A leucine in a loop is the most distinctive residue of the site considered here, on a STAS/SEC14 domain-containing protein from Pontiella. The binder, an antibody Fv, surrounds it with side chains from both variable domains. Every structure and binding outcome below comes from computation, not experiment.

Target sequence: MYHIHENPDHLLVEFRRDFDYPMIQTIIHHETTMLEYPATNDIWLIGTHHADIRLGELESMVQEFQCRCPKDATRTKTAVVCDQGLTQAVIELWMAEAQKRVAFEMRMFKTLEEAEGWLGVAVAEVA

Starting design: VH: QVQLVQSGAEVKKPGESLKISCKGSGYTYRIRSIGWVRQKPGKGLEWVGIIFFKNSFTRYSPSFQGLVTFSADKSSSTAYLQWSSLQASDTAIYYCARLILGGSRNGFDVWGQGTTVTVSS VL: QSVLTQPPSASGTPGQRVTISCSGGSSNIEGTDVNWYQQLPATAPKLLIYNNDERPSGVSDRFSGSKSGTSASLAISGLQSVDEADYFCAAYDYIQGQLLFGGGTKLTVL

In silico complex, binder last:
């Protein structure tokens, strides 16, 4: 469904299929149980995958994220990479509401390169 | 290739302050954080907390909140554990450890040798 | 449960397979990953197993980890005298916001 890459200076959440609210809950749980999460920037690489998230679920997503986000979190950055118009619109609505309730900054981008630029990350080398 | 070297043993009296160190060497860019673990004589391991070098973010175990202070010096790759007022119950070995890189959740793969702290009246 | 419980001791003879259990709860063992540490006498702990069942480079394949529900297990096959040590499980508890260690198991090789 997804994979979290632990890079030196950020977490990369790679989406590997279309997603629904239960998958988002799983990802939030996975990230927020990592000790490094409150101190580390992250990228949610959605790409062109479609969201199957209903408008009624948006409030639940915000509440879930707010409850799980540690109060002692630093001012980190979360980039969302999405290049699918309907999915982008749904996620932007969620981000706009979540931003009112969390201390870290969220922004959406169309490409991974733009997101990496915002975080100040050099392009990862292929090993 | 990464090593953690801790400061030497300390003998103190109740009420005294203390600051012990944990210095990284080798490929120090691979040290993102330093966790602290206490072991009282004849007892198990207890998590004290963790500090991250990049942003000085700290998380303390609830049992240690307000009792110790972490600090770090990025330029020397050194983390510090500090007490403002030691008690006899602080007598223990204190280990520092690095959070493992890549593919692990919350494991410590490189450990310092430990600093023995003895607090007696 | 809010603590990680291990048997205080375990024993076996050379060549045997021994298991050490670690019992916890939904907010730690079940909901996060389990790590295991070996502590030889008068030494610092050493990471033996991470992510429930993965071994760091240099750790013998005689050691294996598993997890089911709120319980985890460390197995040592082909027991050797050098395996005599204390063994600790650990897991992050996301409700308490802290890393938990089990009380430790002293393994004796008879």
């Amino acid at each position: 469904m997804y994979h979290i890459h632990e890079n030196p200076d950020h977490l990369l959440v790679e989406f590997r299929r279309d997603f629904d609210y239960p998958m988002i809950q799983t990802i939030i749980h996975h990230e927020t149980t990592m000790l490094e999460y409150p101190a580390t920037n992250d990228i949610w690489l959605i790409g062109t995958h479609h969201a199957d998230i209903r408008l009624g679920e948006l409030e639940s997503m915000v509440q879930e994220f707010q409850c799980r986000c540690p109060k002692d979190a630093t001012r980190t950055k979360t980039a969302v990479v999405c290049d699918q118009g309907l999915t982008q619109a749904v996620i932007e609505l969620w981000m706009a509401e979540a931003q009112k309730r969390v201390a870290f900054e969220m922004r959406m981008f169309k490409t991974l390169e733009e997101a990496e630029g915002w975080l100040g990350v050099a392009v990862a080398e292929v090993a | 290739q990464v090593q953690l070297v801790q400061s030497g043993a300390e003998v103190k009296k109740p009420g005294e302050s203390l600051k012990i160190s944990c210095k990284g060497s080798g490929y120090t860019y691979r040290i993102r954080s330093i966790g602290w673990v206490r072991q009282k004589p004849g007892k198990g391991l207890e998590w004290v907390g963790i500090i991250f070098f990049k942003n000085s973010f700290t998380r303390y175990s609830p049992s240690f909140q307000g009792l110790v202070t972490f600090s770090a010096d990025k330029s020397s790759s050194t983390a510090y554990l500090q007490w403002s007022s030691l008690q006899a119950s602080d007598t223990a070995i204190y280990y520092c450890a690095r959070l493992i890189l890549g593919g692990s959740r919350n494991g410590f793969d490189v450990w310092g040798q430990g600093t023995t702290v003895t607090v007696s009246s | 449960q809010s603590v990680l419980t291990q048997p205080p001791s375990a024993s076996g003879t050379p060549g045997q397979r021994v298991t050490i259990s670690c019992s916890g709860g939904s907010s730690n063992i079940e909901g996060t990953d389990v790590n295991w540490y070996q502590q030889l006498p008068a030494t610092a702990p050493k990471l033996l197993i991470y992510n429930n069942d993965e071994r760091p480079s240099g750790v013998s394949d005689r050691f294996s980890g598993s997890k089911s529900g709120t319980s985890a297990s460390l197995a040592i096959s082909g027991l050797q005298s050098v395996d005599e040590a204390d063994y600790f499980c650990a897991a992050y508890d996301y409700i308490q916001g802290q890393l938990l260690f089990g009380g430790g198991t002293k393994l004796t090789v008879l």

Numbering is sequential along each chain. Initially, that leucine, target Leu35, lies against heavy-chain Trp47, Phe52, Leu99 and Asn106 and light-chain Tyr92. Each trial is compared with the best design so far, called the reference.

## Trial 1

The replacements are heavy-chain serine 104 to threonine and light-chain tyrosine 92 to tryptophan. The Ser104 backbone, in CDR-H3, hydrogen-bonds to target Glu6, while Tyr92, in CDR-L3, rests on target Thr33 and Leu35. The pair is predicted to be severely damaging. No reliable pose emerges, so crowding by the larger side chains is only a possibility.

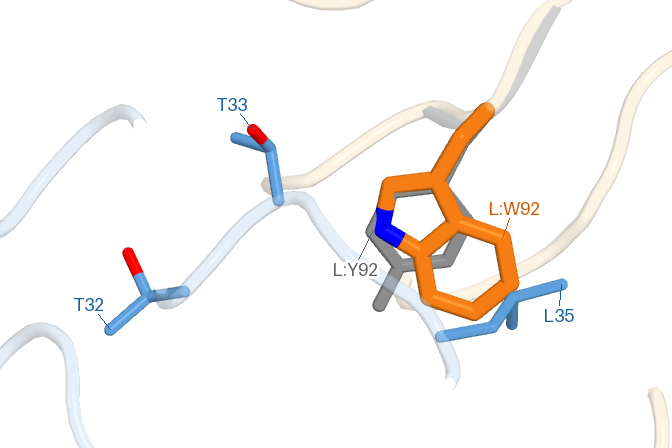
Light-chain tyrosine 92 (gray) to tryptophan (orange), overlaid on the reference pose, with target Thr32, Thr33 and Leu35 (blue). The close-ups each come from a single predicted structure, whose polar contacts are dashed; the text follows the consensus of the predictions, so the two can differ.

## Trial 2

Heavy-chain arginine 32 to tyrosine accompanies light-chain tyrosine 92 to arginine. Arg32, in CDR-H1, contacts target Asn7 and Pro8 and forms a salt bridge with Glu36; Tyr92 borders target Leu35. These changes are predicted to destabilize the complex greatly. The variant cannot be placed with confidence, but a charge may suit the leucine's nonpolar surface poorly.

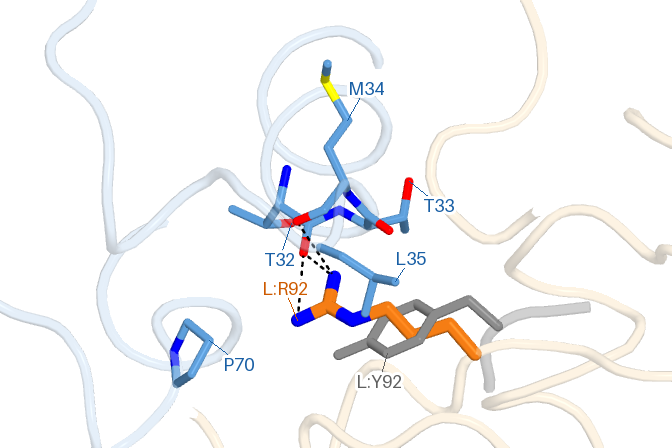
Light-chain tyrosine 92 to arginine, near target Thr33, Met34 and Leu35.

## Trial 3

Heavy-chain phenylalanine 57 to tryptophan alters a CDR-H2 ring that covers target Pro38, Ala39, Asp72 and Thr74. Light-chain threonine 32 to isoleucine, tyrosine 92 to serine and tyrosine 94 to phenylalanine alter residues touching target Thr33. The set is predicted to be highly damaging, and no dependable structure shows why.

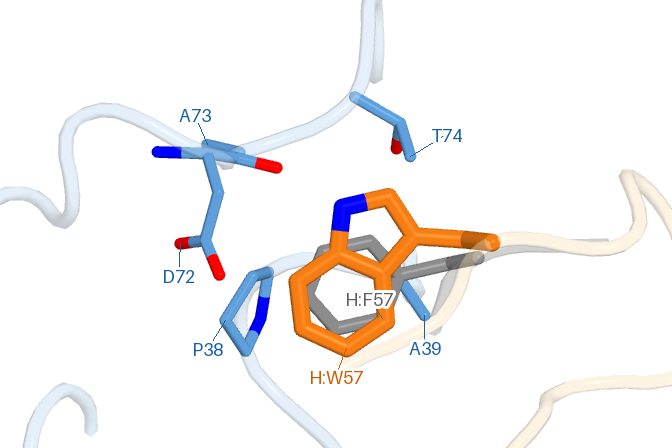
Heavy-chain phenylalanine 57 to tryptophan, overlaid on the reference pose, with target Pro38, Ala39, Asp72 and Thr74.

## Trial 4

This trial combines heavy-chain serine 104 to arginine, beside target Glu6, with light-chain tyrosine 94 to leucine, whose original ring meets target His29 and Thr33. A large destabilization is predicted. The new contacts are uncertain, leaving the cause open.

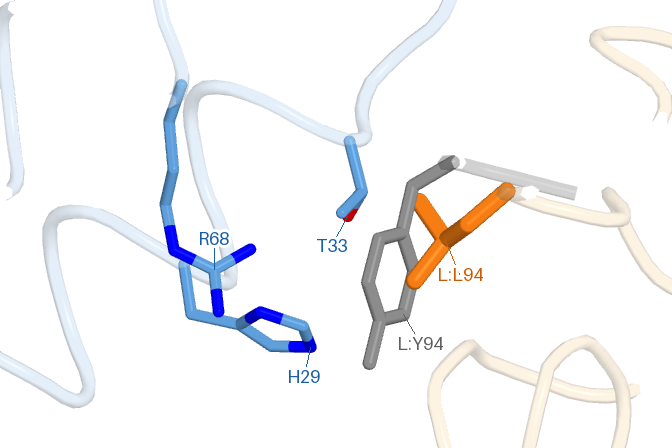
Light-chain tyrosine 94 to leucine, near target His29, Thr33 and Arg68.

## Trial 5

Heavy-chain phenylalanine 52 to asparagine and arginine 59 to methionine both fall in CDR-H2. Phe52 lies against target Leu35, Glu36 and Ala39, and Arg59 forms a salt bridge with target Asp72. The replacements are predicted to be damaging. No convincing pose results; losing the ring, the charge or both could be responsible.

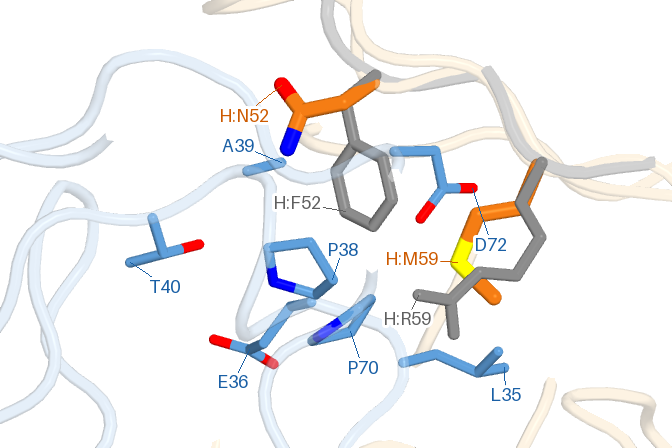
Heavy-chain arginine 59 to methionine and phenylalanine 52 to asparagine, overlaid on the reference pose, with target Leu35, Glu36 and Asp72.

## Trial 6

Heavy-chain phenylalanine 57 to tyrosine and arginine 59 to tyrosine change neighbours of target Asp72. Light-chain glycine 31 to tryptophan and tyrosine 94 to arginine change neighbours of target His29. Together they are predicted to destabilize the complex sharply. Without a trustworthy pose, the loss cannot be apportioned.

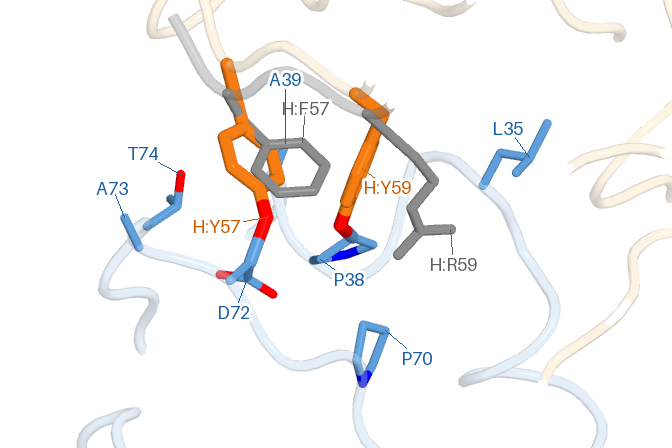
Heavy-chain phenylalanine 57 to tyrosine and arginine 59 to tyrosine, near target Pro38, Ala39 and Asp72.

## Trial 7

Heavy-chain arginine 32 to tyrosine returns with light-chain glycine 31 to asparagine, tyrosine 92 to arginine and tyrosine 94 to phenylalanine. Arg32 pairs with target Glu36, and the light-chain residues span target His29, Thr33 and Leu35. The combination is predicted to be very damaging. Its placement is unresolved, though the replacements shared with trial 2 may suffice to explain the loss.

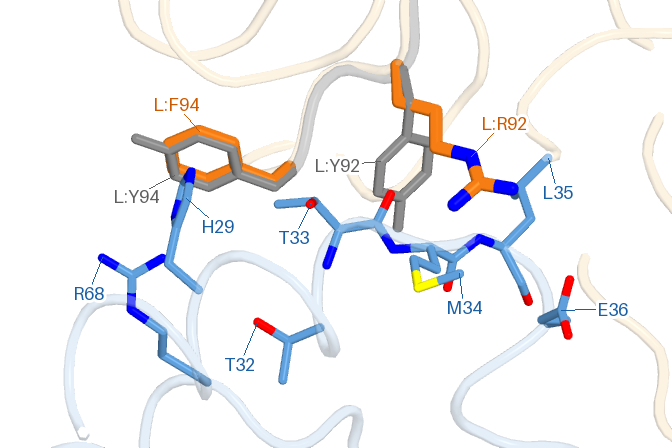
Light-chain tyrosine 92 to arginine and tyrosine 94 to phenylalanine, overlaid on the reference pose, with target His29, Thr33 and Leu35.

## Trial 8

Heavy-chain arginine 59 to leucine affects the partner of target Asp72, and light-chain tyrosine 94 to isoleucine affects the ring on target His29 and Thr33. The prediction is again one of severe destabilization. No pose is credible, but leucine cannot keep the salt bridge, which may contribute.

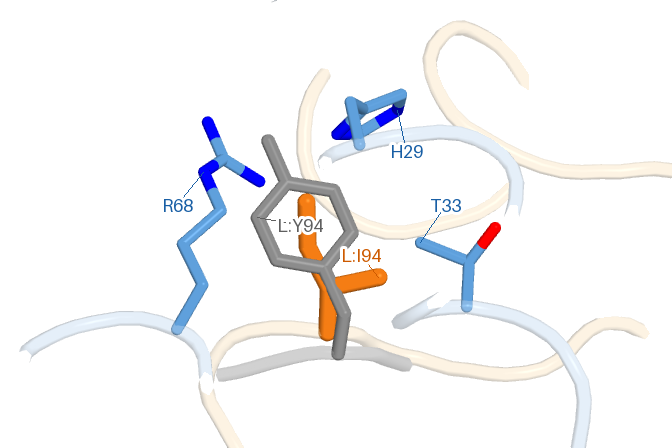
Light-chain tyrosine 94 to isoleucine, overlaid on the reference pose, with target His29, Thr33 and Arg68.

## Trial 9

The replacements are heavy-chain asparagine 55 to leucine and serine 104 to asparagine. Asn55, in CDR-H2, touches target Ala39 and hydrogen-bonds to its backbone; the Ser104 backbone bonds to target Glu6. The pair is predicted to be advantageous and replaces the starting design as the reference.

Leu55 meets target Arg75 through packing and a backbone hydrogen bond. Asn104 keeps the Glu6 bond and adds one to target His30, perhaps because its amide reaches farther than serine's hydroxyl. These gains appear to outweigh heavy-chain Arg105 losing contact with target His30, Thr33 and Met34.

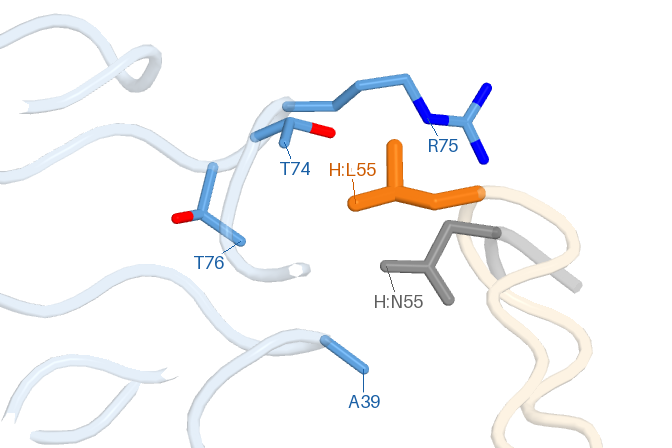
Heavy-chain asparagine 55 to leucine, near target Ala39 and Arg75.

## Trial 10

Heavy-chain lysine 54 to arginine, isoleucine 100 to methionine and glycine 103 to aspartate join light-chain tyrosine 94 to glutamate. Lys54 hydrogen-bonds to the backbone of target Asp9, Ile100 has no lasting contact, the Gly103 backbone bonds to target Glu6, and Tyr94 covers target His29 and Thr33. This set is predicted to stabilize the complex and is carried forward.

Glu94 stays against target Thr33, hydrogen-bonds to His29 and forms a salt bridge with Arg68. Arg54 and Met100 only graze the target, and Asp103 has no consistent partner. The new charge pair is thus a plausible cause, although heavy-chain Arg59 also gains contacts with target Leu35 and Pro38.

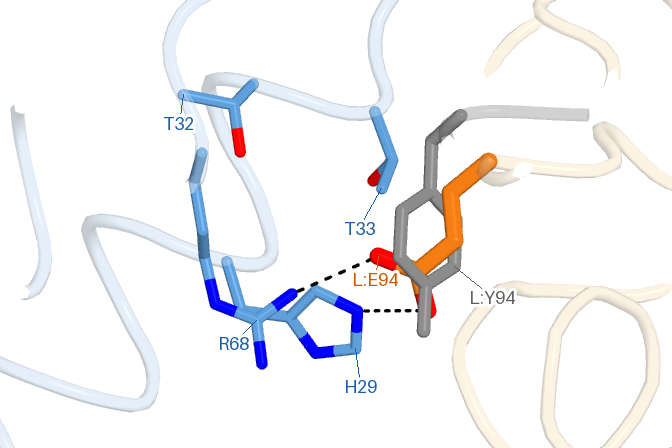
Light-chain tyrosine 94 to glutamate, near target His29, Thr33 and Arg68.

## Trial 11

Heavy-chain leucine 101 to isoleucine is paired with light-chain glycine 31 to arginine, in CDR-L1. The original residues just brush target Glu6 and His29, respectively. The change is predicted to be damaging, so the reference stands.

Arg31 engages target His29 but approaches the positive Arg68, while heavy-chain Asp103 comes near the negative target Glu6. Ile101 makes no persistent contact. Repulsion between like charges may outweigh the added packing.

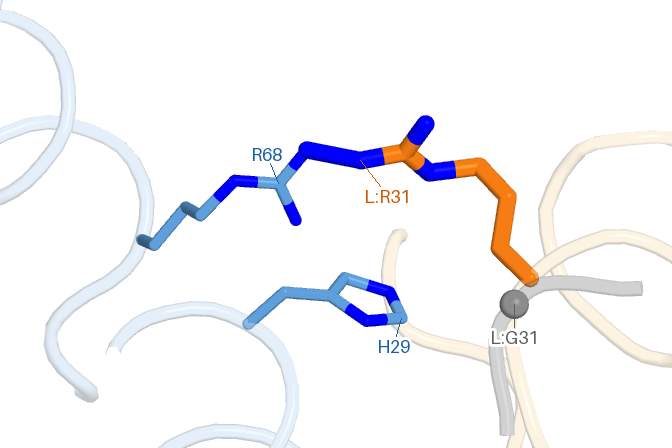
Light-chain glycine 31 to arginine, near target His29 and Arg68.

## Trial 12

This trial changes heavy-chain isoleucine 31 to asparagine and leucine 55 to glutamine. Ile31, in CDR-H1, has no regular partner, whereas Leu55 now rests on target Ala39. The replacements are predicted to be advantageous, and the variant becomes the reference.

Asn31 settles against target Pro8. Gln55 retains the Ala39 contact and hydrogen-bonds to target Thr40, which leucine's side chain cannot do. Heavy-chain Leu101 also gains packing with target Glu6 and Pro8. Together these may compensate for the lost salt bridge between heavy-chain Arg32 and target Glu36.

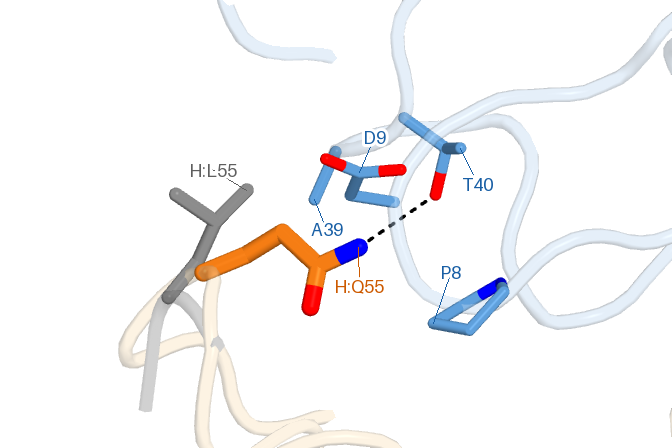
Heavy-chain leucine 55 to glutamine, near target Ala39 and Thr40.

## Trial 13

Heavy-chain aspartate 103 to tyrosine and phenylalanine 108 to methionine both lie in CDR-H3. In this reference, Asp103 hydrogen-bonds to target His3 and His5, and Phe108 touches target Leu35. The pair is predicted to destabilize the complex strongly.

Tyr103 spreads across target Tyr2, His3, Ile4 and His30, but Met108 leaves Leu35 and the pose shifts. Heavy-chain Gln55 loses its bond to target Thr40, and heavy-chain Arg59 its contacts with target Leu35 and Pro38. The local gain seems to come at the expense of the wider fit.

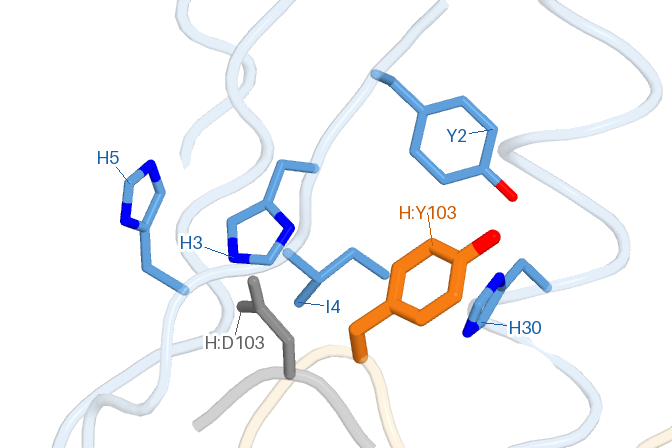
Heavy-chain aspartate 103 to tyrosine, near target Tyr2, His3, Ile4, His5 and His30.

## Trial 14

Heavy-chain phenylalanine 108 to tyrosine comes with light-chain glycine 31 to serine, threonine 32 to asparagine and glutamate 94 to aspartate. The first three residues contact target Leu35, His29 and Thr33, respectively, while Glu94 engages target His29 and Arg68. The set is predicted to be severely damaging. No pose is secure, but aspartate may be too short, or a hydroxyl unwelcome beside the leucine.

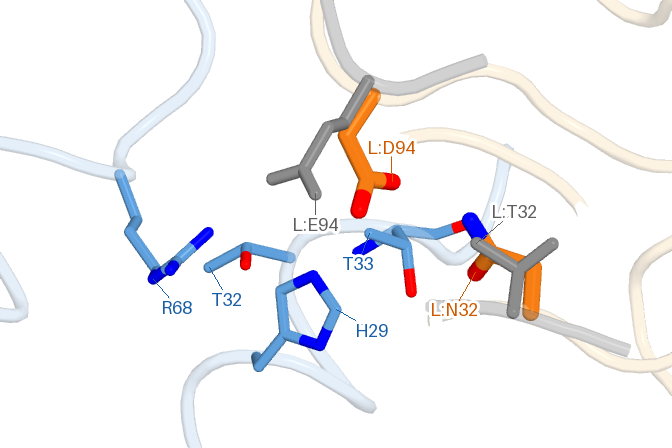
Light-chain glutamate 94 to aspartate and threonine 32 to asparagine, overlaid on the reference pose, with target His29, Thr33 and Arg68.

## Trial 15

The heavy-chain replacements are phenylalanine 52 to valine, arginine 54 to threonine, arginine 105 to glycine and asparagine 106 to tyrosine. Phe52 touches target Leu35 and Glu36, Arg54 meets target Asp9, and Arg105 lies along target His30, Thr33 and Met34. Asn106 hydrogen-bonds to the target backbone at Thr33 and Leu35. A major destabilization is predicted. The variant has no reliable placement, possibly because so much central packing changes at once.

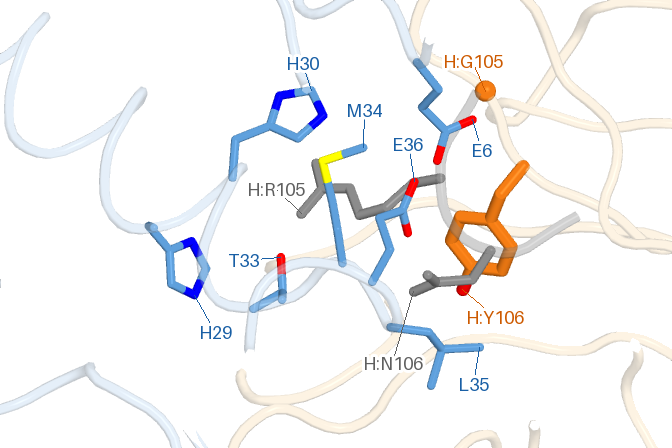
Heavy-chain asparagine 106 to tyrosine and arginine 105 to glycine, overlaid on the reference pose, with target His30, Thr33, Met34 and Leu35.

## What the predictions favor

The best design is that of trial 12, predicted to be far more favorable than the start. It carries heavy-chain Asn31, Arg54, Gln55, Met100, Asp103 and Asn104, and light-chain Glu94.

Final design: VH: QVQLVQSGAEVKKPGESLKISCKGSGYTYRNRSIGWVRQKPGKGLEWVGIIFFRQSFTRYSPSFQGLVTFSADKSSSTAYLQWSSLQASDTAIYYCARLMLGDNRNGFDVWGQGTTVTVSS VL: QSVLTQPPSASGTPGQRVTISCSGGSSNIEGTDVNWYQQLPATAPKLLIYNNDERPSGVSDRFSGSKSGTSASLAISGLQSVDEADYFCAAYDEIQGQLLFGGGTKLTVL

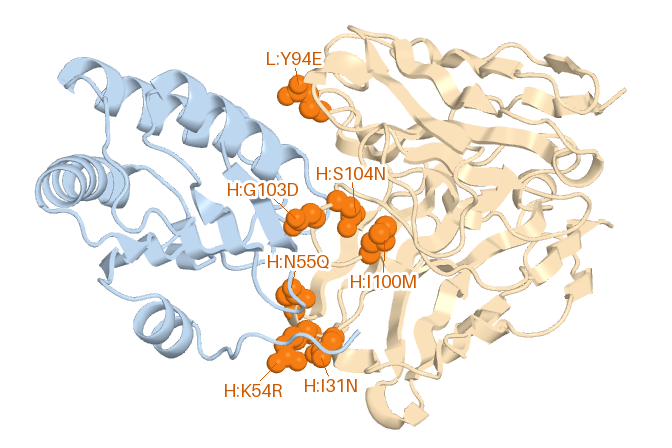
The final complex, with the target pale blue, the binder pale orange and side chains that differ from the start as orange spheres.

No replacement is tested alone, so preferences at single positions are inferences. The predictions favor an aromatic enclosure for target Leu35, built from heavy-chain Trp47, Phe52 and Phe108 and light-chain Tyr92. Nearby, they favor heavy-chain Asn106 bonding to the target backbone and heavy-chain Phe57 covering target Pro38 and Ala39.

Around this core, they favor matched polar partners: light-chain Glu94 for target His29 and Arg68, heavy-chain Arg59 for target Asp72, heavy-chain Asp103 for target His3 and His5, and amides at heavy-chain positions 55 and 104 for target Thr40 and Glu6. They disfavor positive charge near target Arg68, disturbance of the rings around Leu35, and added bulk that displaces established contacts.